# Antibody Fv variants against Cgi121

The target is the regulatory protein Cgi121 from Methanocaldococcus jannaschii.

Target sequence: MIIRGIRGARINNEIFNLGLKFQILNADVVATKKHVLHAINQAKTKKPIAKSFWMEILVRASGQRQIHEAIKIIGAKDGNVCLICEDEETFRKIYELIGGEIDDSVLEINEDKERLIREIFKIRGFGNVVERVLEKIALIELKKE

Starting heavy (HC) and light (LC) chains, each numbered sequentially: VH: QVQLQESGPGLVKPSETLSLTCTVSGFSVSSYRLHWVRQAPGKGLEWLGVINPKGSTYYNTPFTSRLTISVDTSKNQFSLKLSSVTAADTAVYYCARDQNNALLHWGQGTLVTVSS VL: EIVLTQSPDFQSVTPKEKVTITCRASQSIGFLLHWYQQKPDQSPKLLIKHASTLLSGIPSRFSGSGSGTDFTLTINSLEAEDAATYYCQQFDSLPVTFGQGTKLEIK

Backbone model:
């Protein structure tokens, strides 16, 4: 399984019609690779909310139980993305369609990104934003509906 | 019509600072990752460093104490400064633009000789 | 730091022969390996990006293959104009690194 950051991607909606095993997230909402790895682990181990494993990753990463809210929160947009693929061949196929520069630093926290993440995940007070996001996504099992 | 062109003094004295400018056209210096690469006479390519769109830099390990890469958005230029030069810094210096993690667009190169 | 080792360092080749140049990475770089051609007194020219994607305007006699750690540049029928030094380069991660180069000469 391959997880890479990409700077300057352009989302080509045809990528969703190729039957490929991948997920793509808005990197501006991703709290490092740890956030993604925890979402993947939950998608492997928890009772599914979504119909597919790849959509489950997005749902878990969002901290939401409702798929449409999850897509609004962390669904990829043009710009910085996190691409999660089953294998190298899938990664290459998607990358050829979306372009950009492979750059894992877009997954790291900076001041602007921390502010956005705290707003989106409703994180108050002091403390490490990454740990707070991991807590928020871990608690999705306790949410109703 | 992406173009890059290096400019600066062709001769620099030992212990002084080598200063080069890359003037670009067809794109904004603030929108792409931009690299400096050099090549000593008869030798291979040596990567020096990169500046990212937001101005953060990464320098190759041997140069971290001597190298500065910066951007001037008003002139659409980016620059290299290498301090405390020796004869070992004699090389052709290239600026290049990153595209899809490859260096697709290169300047013509400029020879800098470090000599008394 | 990812070290790229090219083989051979130098090769003298008869026109119309097949040429193979290899590049070995010290760790996996996926497909983020690129090939450049450099003729005397010229800037490097990107031939192949992402291991196997031929750039527009590059003759079809050039091809690239490989992934992970082992990569190959092939010239299927060498022409005199192909005499040059060839470099592999990775940008899977920083710092960017180049192979030591392979010089091709025409017999």
């Amino acid at each position: 399984m391959i997880i890479r950051g990409i700077r300057g991607a352009r989302i080509n909606n045809e990528i969703f019609n190729l039957g490929l095993k991948f997920q793509i997230l808005n990197a501006d909402v991703v709290a490092t690779k740890k956030h993604v790895l925890h979402a993947i682990n939950q998608a492997k181990t928890k009772k599914p909310i979504a119909k597919s494993f790849w959509m489950e990753i997005l749902v878990r990463a969002s901290g939401q139980r409702q798929i449409h809210e999850a897509i609004k929160i962390i669904g990829a947009k043009d710009g910085n993305v996190c691409l999660i693929c089953e294998d190298e061949e899938t990664f290459r196929k998607i990358y050829e369609l979306i372009g950009g520069e492979i750059d894992d630093s877009v997954l790291e926290i900076n001041e602007d990104k921390e502010r956005l993440i705290r707003e989106i995940f409703k994180i108050r007070g002091f403390g490490n934003v990454v740990e707070r996001v991991l807590e928020k996504i871990a608690l999705i099992e306790l949410k109703k509906e | 019509q992406v173009q890059l062109q290096e400019s600066g003094p062709g001769l620099v004295k030992p212990s002084e600072t080598l200063s080069l400018t890359c003037t670009v056209s067809g794109f904004s210096v603030s929108s792409y990752r931009l690299h400096w690469v050099r090549q000593a006479p008869g030798k291979g390519l040596e990567w020096l460093g990169v500046i990212n769109p937001k101005g953060s830099t990464y320098y190759n390990t041997p140069f971290t104490s001597r190298l500065t890469i910066s951007v001037d958005t008003s002139k659409n230029q980016f620059s290299l400064k290498l301090s405390s030069v020796t004869a070992a810094d004699t090389a052709v210096y290239y600026c290049a633009r990153d595209q899809n993690n490859a260096l697709l667009h290169w300047g013509q190169g400029t020879l800098v000789t470090v000599s008394s | 730091e990812i070290v790229l080792t090219q083989s051979p360092d130098f090769q003298s080749v008869t026109p119309k022969e097949k040429v193979t140049i290899t590049c070995r990475a010290s760790q996996s770089i996926g497909f983020l390996l690129h090939w450049y051609q450099q003729k005397p007194d010229q800037s490097p020219k990107l031939l192949i990006k992402h291991a196997s994607t031929l750039l527009s305007g590059i003759p079809s006699r050039f091809s690239g293959s490989g992934s992970g750690t082992d990569f190959t540049l092939t010239i299927n029928s060498l022409e005199a104009e192909d005499a040059a030094t060839y470099y592999c380069q990775q940008f899977d991660s920083l710092p960017v690194t180049f192979g030591q180069g392979t010089k091709l000469e025409i017999k």

All structures and effects on binding are computational predictions, not measurements.

## Arginine in place of LC Ser52

The LC Arg52 mutation is predicted to be neutral for binding. In CDR-L2, serine hydrogen-bonds to target Arg92. Arginine instead forms a salt bridge with target Glu89 while lying against the like-charged Arg92, so attraction and repulsion may cancel. The starting design remains the current lead.

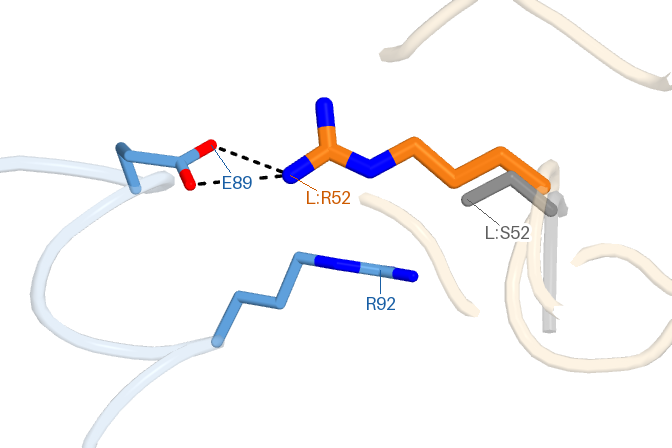
Arginine (orange) in place of LC Ser52 (gray), with target Glu89 and Arg92 (blue). Throughout, dashed lines are the polar contacts of just the one model drawn; the text goes by what most predictions agree on, which may be fewer bonds.

## Tryptophan in place of LC Val96

For predicted binding, LC Trp96 is strongly detrimental. Neither side chain at this CDR-L3 position contacts the target steadily, but HC Arg33 switches its salt bridge from target Asp103 to Glu101, and HC Asn100 loses a hydrogen bond. The bulky ring may disturb neighbouring loops.

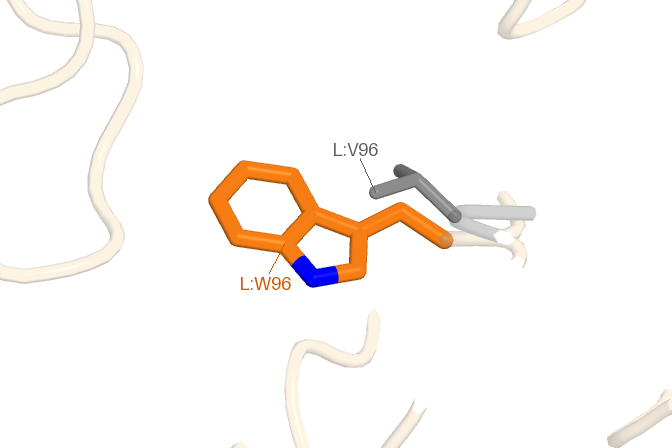
Tryptophan in place of LC Val96, with no target residue close enough to show.

## Tyrosine in place of HC Asp98, arginine in place of LC Ser52, tryptophan in place of LC Val96

The variant containing these three mutations is expected to bind about as tightly as the current lead, which stays. In CDR-H3, HC Tyr98 removes a negative charge near target Glu101 and hydrogen-bonds to target Tyr95 and the Gly100 backbone. The binder shifts, LC Trp96 meets target Glu101, and LC Arg52 again pairs with target Glu89. A gain from tyrosine may offset a cost from tryptophan.

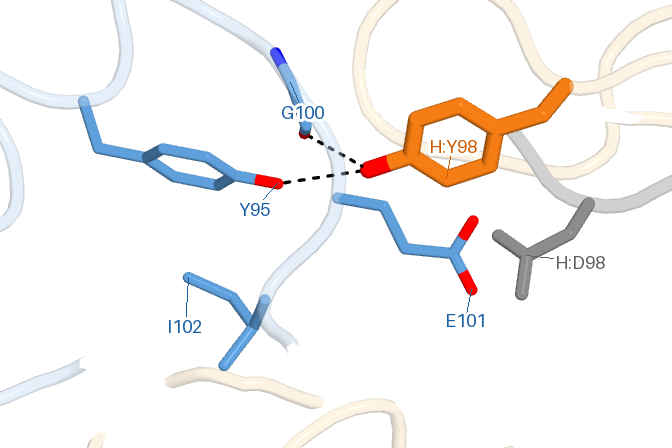
Tyrosine in place of HC Asp98, with target Tyr95, Gly100, Glu101 and Ile102.

## Leucine in place of HC Asn100, alanine in place of LC His50

The predicted effect of HC Leu100 with LC Ala50 is much weaker binding. In the current lead, HC Asn100 in CDR-H3 hydrogen-bonds to target Gly100 and Glu101, while LC His50 in CDR-L2 contacts target Arg92 and Tyr95. The variant cannot be placed reliably on the target, so its contacts are unknown, and neither mutation can be blamed alone.

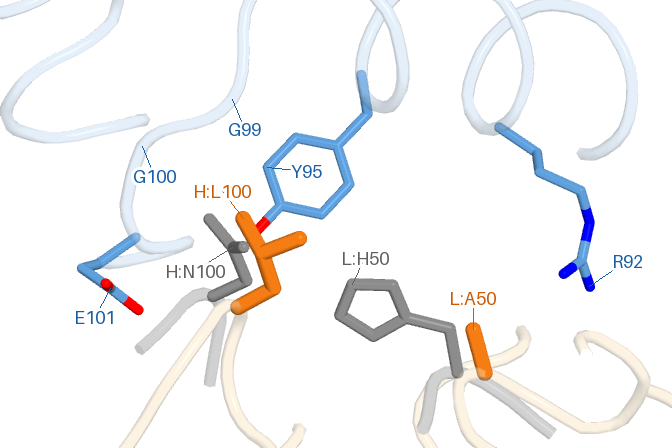
Leucine in place of HC Asn100 and alanine in place of LC His50, with target Arg92, Tyr95, Gly100 and Glu101.

## Aspartate in place of HC Lys54, arginine in place of LC Ser52, lysine in place of LC Leu94

This combined change is predicted to help binding, and the variant becomes the current lead. Two positions that lacked steady contacts gain salt bridges: HC Asp54 in CDR-H2 with target Arg7, and LC Lys94 in CDR-L3 with target Asp103. LC Arg52 pairs with target Glu89. Since Arg52 alone is neutral, the other new charge pairs plausibly supply the gain.

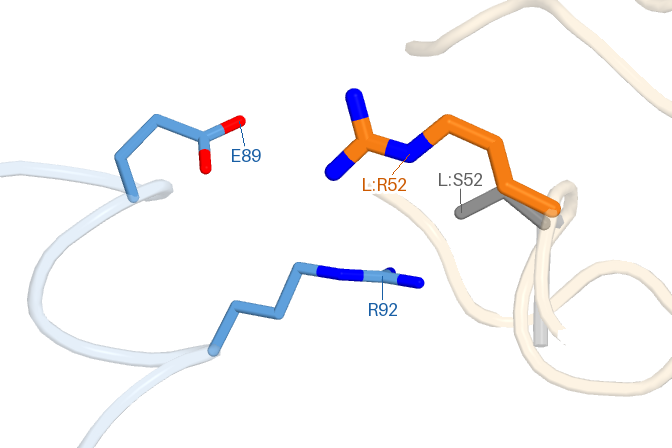
Arginine in place of LC Ser52, with target Glu89 and Arg92.

## Aspartate in place of LC Arg52, isoleucine in place of LC Lys94

For modelled binding, LC Asp52 with LC Ile94 is neutral, and the current lead stays. Aspartate gives up the bridge to target Glu89 but turns repulsion from target Arg92 into a salt bridge. Isoleucine loses the bridge to target Asp103. These effects may balance.

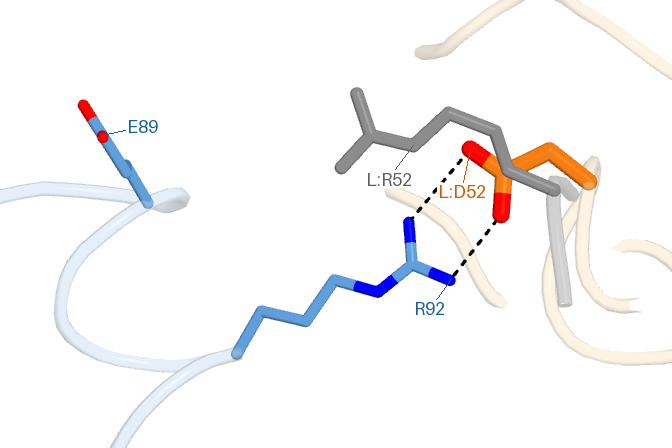
Aspartate in place of LC Arg52, with target Glu89 and Arg92.

## Serine in place of HC Asp54, tyrosine in place of HC Asn100, aspartate in place of LC Arg52

The sequence containing these mutations is predicted to bind more loosely. HC Ser54 only grazes target Arg7, where aspartate formed a salt bridge. HC Tyr100 loses the hydrogen bond to target Gly100, though its backbone bonds to target Glu101. LC Asp52 again pairs with target Arg92. The HC losses are plausible causes, but neither is isolated.

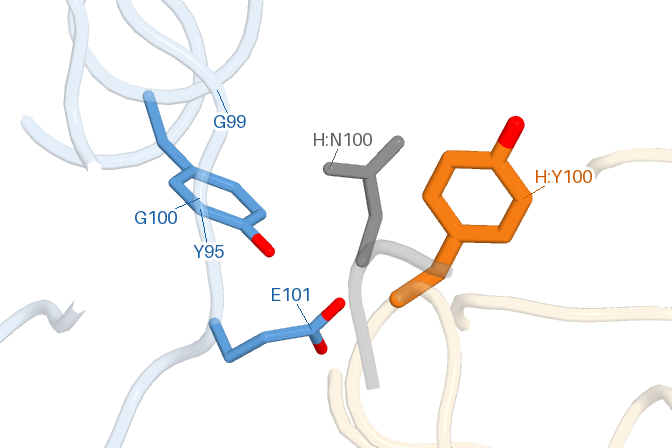
Tyrosine in place of HC Asn100, with target Tyr95, Gly99, Gly100 and Glu101.

## Leucine in place of HC Arg33

The expected effect of HC Leu33 is that binding gets much weaker. In CDR-H1, arginine rests against target Glu101 and forms a salt bridge with Asp103. Leucine keeps only the packing, which suggests that this acidic loop favors a positively charged partner.

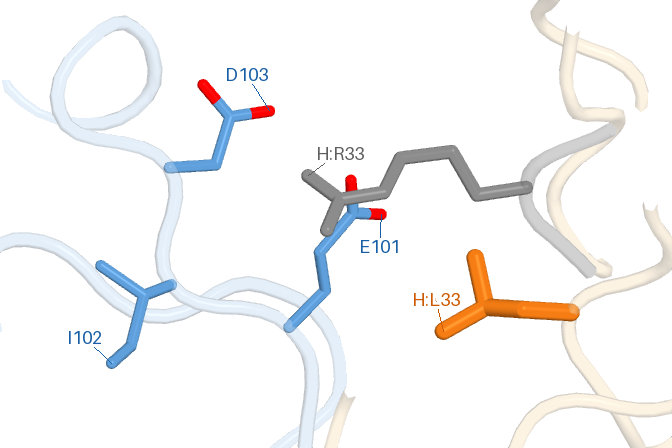
Leucine in place of HC Arg33, with target Glu101, Ile102 and Asp103.

## Glutamine in place of HC Asn100

The HC Gln100 mutation hurts predicted binding. Glutamine still touches target Tyr95 and adds a backbone hydrogen bond to target Glu101, but loses the bond to the target Gly100 backbone. HC Arg33 also switches its bridge from target Asp103 to Glu101. The extra methylene probably misplaces the amide in this pose.

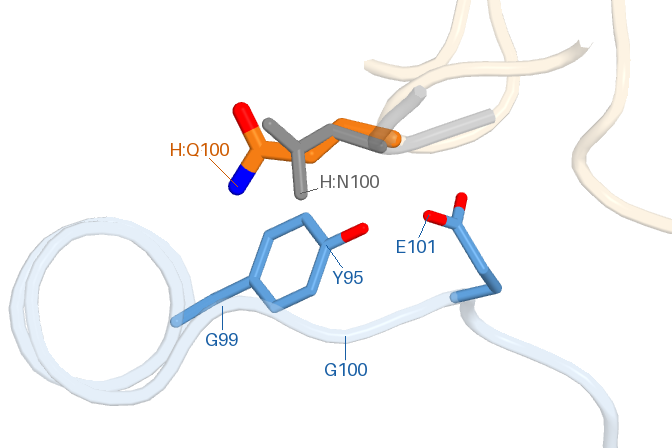
Glutamine in place of HC Asn100, with target Tyr95, Gly99, Gly100 and Glu101.

## Tyrosine in place of HC Asp98

For computed binding, HC Tyr98 is beneficial, and it joins the current lead. Aspartate sits near the like-charged target Glu101. Tyrosine instead lies against target Gly100 and Glu101 and hydrogen-bonds to Tyr95 and the Gly100 backbone. The binder shifts, costing HC Arg33 its bridge to target Asp103 and HC Asn100 its bond to target Gly100. Relieved repulsion and new contacts appear to outweigh these losses.

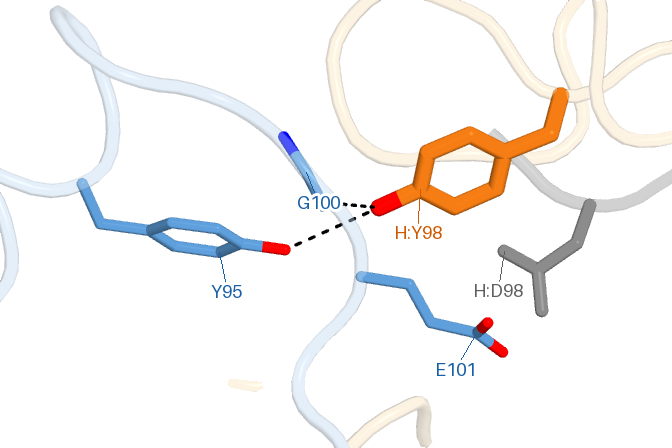
Tyrosine in place of HC Asp98, with target Tyr95, Gly100 and Glu101.

## Tryptophan in place of LC Asp92

The variant containing LC Trp92 is predicted to bind far more loosely. In CDR-L3, aspartate holds target Arg4 through a salt bridge and a backbone hydrogen bond. Tryptophan keeps the backbone bond and lies against Arg4, but packing seems a poor substitute for the charge pair.

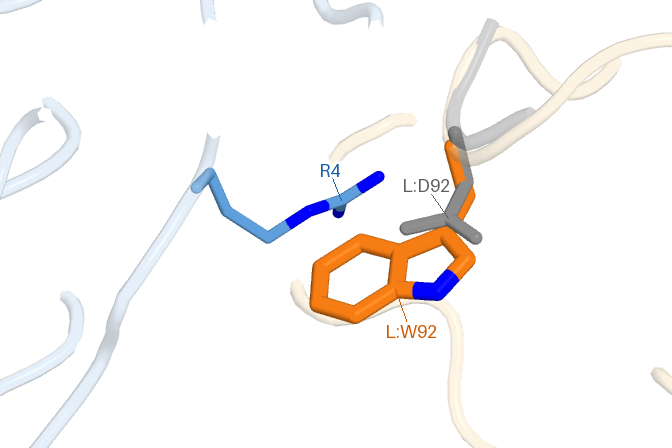
Tryptophan in place of LC Asp92, with target Arg4.

## Glutamate in place of LC Asp92

The predicted effect of LC Glu92 is weaker binding. Glutamate preserves the salt bridge with target Arg4 but loses the backbone hydrogen bond, and LC Lys49 loses its bridge to target Glu96. Side-chain length therefore seems to matter along with charge.

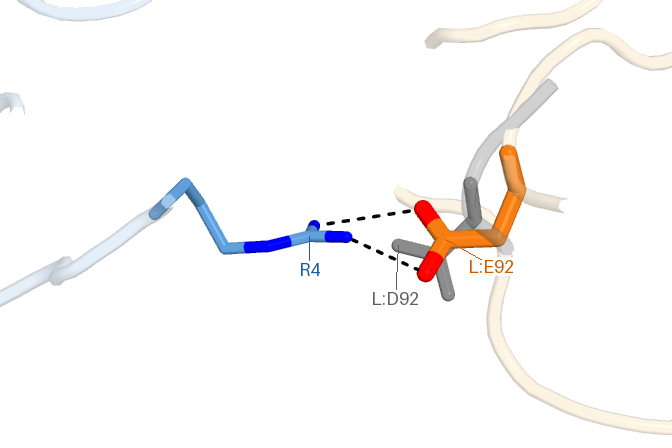
Glutamate in place of LC Asp92, with target Arg4.

## Histidine in place of LC Lys94

The LC His94 mutation is expected to hurt binding. Although near the positive target Arg7, lysine bridges both target Glu101 and Asp103 in the current lead. Histidine, shorter and mostly uncharged, offers only a hydrogen bond to Glu101, which probably explains the decline.

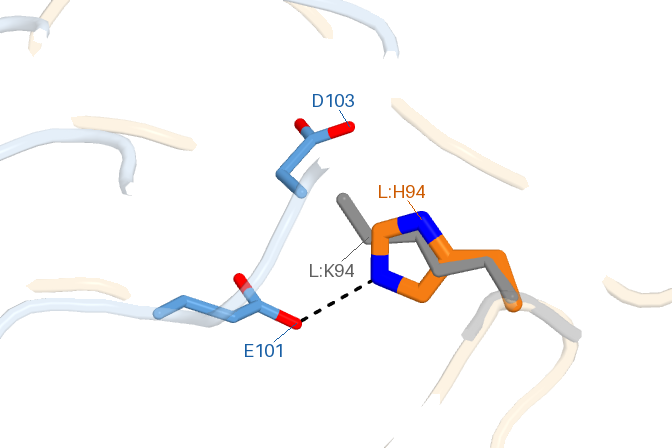
Histidine in place of LC Lys94, with target Glu101 and Asp103.

## Glycine in place of HC Asn101

For modelled binding, HC Gly101 is detrimental. This CDR-H3 asparagine rests against target Tyr95, which glycine hardly reaches, and the bridge between LC Lys49 and target Glu96 also disappears. Lost packing and a more flexible loop may both contribute.

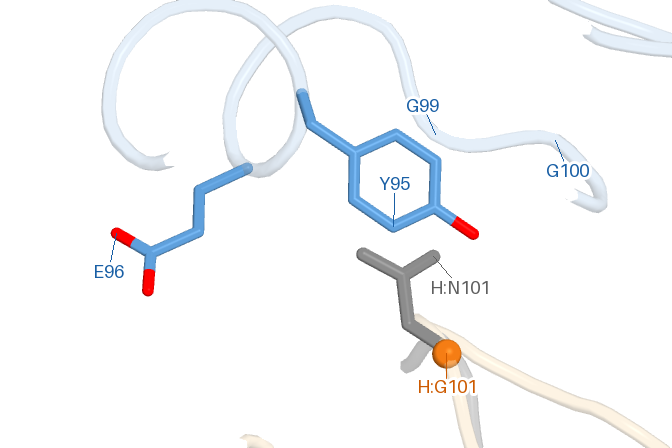
Glycine in place of HC Asn101, with target Tyr95, Glu96, Gly99 and Gly100.

## Glycine in place of HC Asn101, asparagine in place of LC Arg52

The sequence containing HC Gly101 and LC Asn52 is predicted to bind more loosely. Glycine again gives up most of the contact with target Tyr95. Asparagine trades the bridge to target Glu89 for a hydrogen bond to target Arg92, and removing the like charge there apparently does not compensate for the glycine.

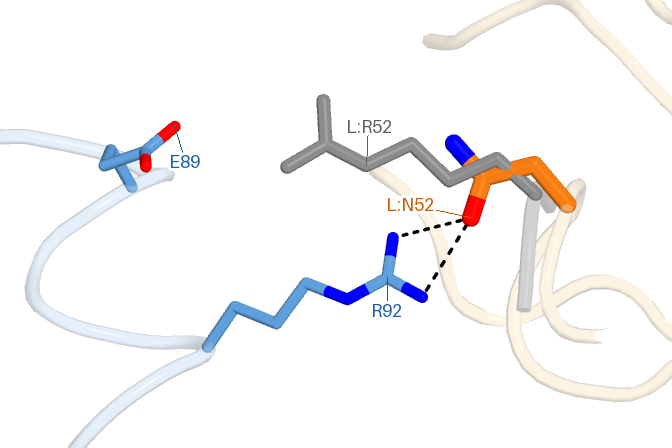
Asparagine in place of LC Arg52, with target Glu89 and Arg92.

## Isoleucine in place of HC Asn101, isoleucine in place of LC His50, methionine in place of LC Asp92

The expected effect of these three mutations is much weaker binding. HC Ile101 still meets target Tyr95 and also reaches Gly99. LC Ile50 touches target Arg92 and Glu96 but loses histidine's contact with Tyr95 and hydrogen bond to Glu96. LC Met92 merely rests against target Arg4. Losing the polar contacts there fits the other LC Asp92 variants, though the blame cannot be apportioned.

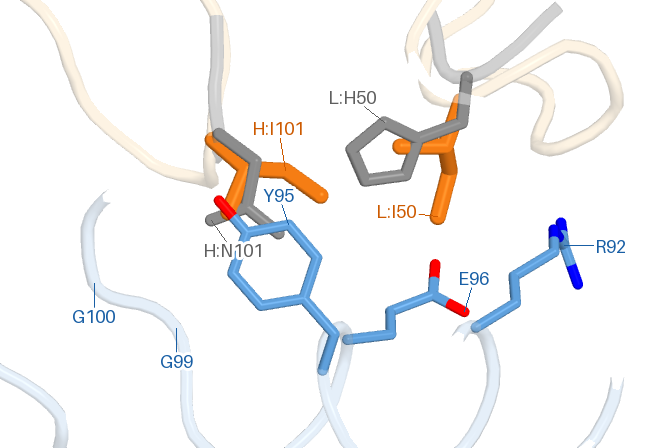
Isoleucine in place of both HC Asn101 and LC His50, with target Arg92, Tyr95, Glu96 and Gly99.

## Histidine in place of HC Tyr32

The HC His32 mutation slightly helps predicted binding and enters the current lead. Neither residue at this CDR-H1 position touches the target consistently, so the contacts do not explain the gain.

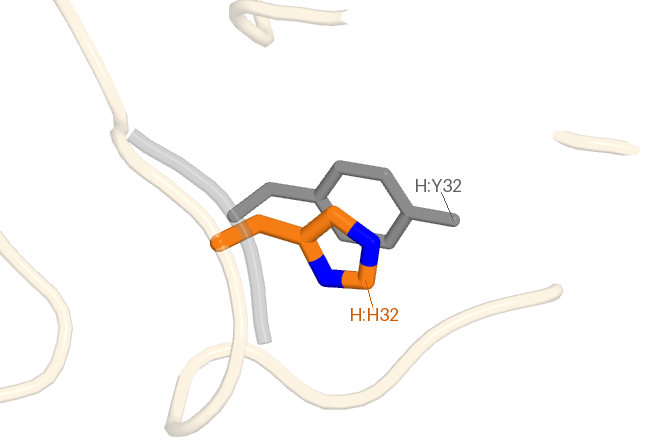
Histidine in place of HC Tyr32, with no target residue close enough to show.

## Glutamate in place of HC Asp54, histidine in place of HC Asn100

For computed binding, HC Glu54 with HC His100 is slightly beneficial, and both are kept. In the current lead, HC Asp54 only brushes target Arg7, and the longer glutamate restores the salt bridge. Neither HC Asn100 nor His100 makes steady contact in this pose. The bridge is a plausible cause, but the mutations are not tested separately.

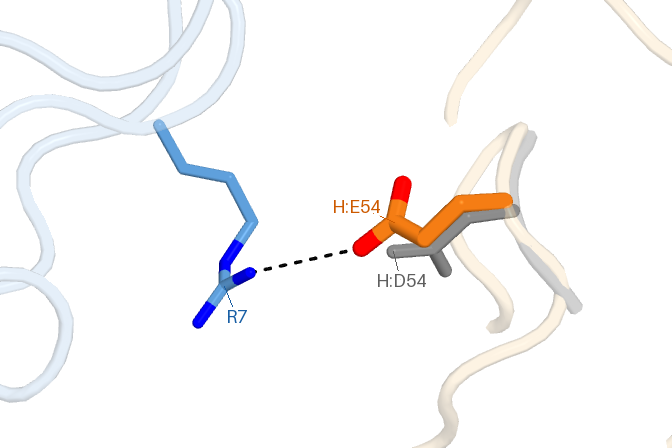
Glutamate in place of HC Asp54, with target Arg7.

## The final design and what the predictions favor

The best design overall: VH: QVQLQESGPGLVKPSETLSLTCTVSGFSVSSHRLHWVRQAPGKGLEWLGVINPEGSTYYNTPFTSRLTISVDTSKNQFSLKLSSVTAADTAVYYCARYQHNALLHWGQGTLVTVSS VL: EIVLTQSPDFQSVTPKEKVTITCRASQSIGFLLHWYQQKPDQSPKLLIKHARTLLSGIPSRFSGSGSGTDFTLTINSLEAEDAATYYCQQFDSKPVTFGQGTKLEIK

It differs from the start by HC His32, Glu54, Tyr98 and His100, and LC Arg52 and Lys94. Its predicted binding is far better, and its interface is modelled with confidence.

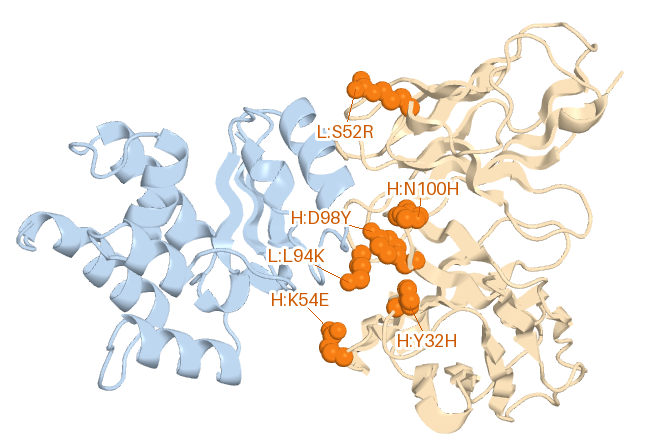
The final complex, with the target pale blue, the binder pale orange and side chains that differ from the start as orange spheres.

The predictions favor aromatic and polar packing flanked by matched charges. LC Phe31, Leu32 and His50 and HC Asn101 cover the target helix around Tyr95. Beside them, HC position 98 does better with tyrosine, which both packs and hydrogen-bonds, than with an aspartate facing target Glu101. LC Lys49 pairs with target Glu96.

Target Arg4 favors the short acidic side chain of LC Asp92, and target Arg7 pairs with an acid at HC position 54. The acidic target loop bearing Glu101 and Asp103 favors long, positive side chains, HC Arg33 and LC Lys94. LC position 52, near oppositely charged target residues, appears tolerant. HC position 100 favors asparagine while it bonds to the target backbone, but accepts histidine, alongside HC Glu54, once that bond is gone.

The predictions argue against replacing HC Arg33 or LC Asp92 with hydrophobic residues, lengthening LC Asp92, weakening the charge of LC Lys94, removing the side chain of HC Asn101, or placing tryptophan on its own at LC position 96.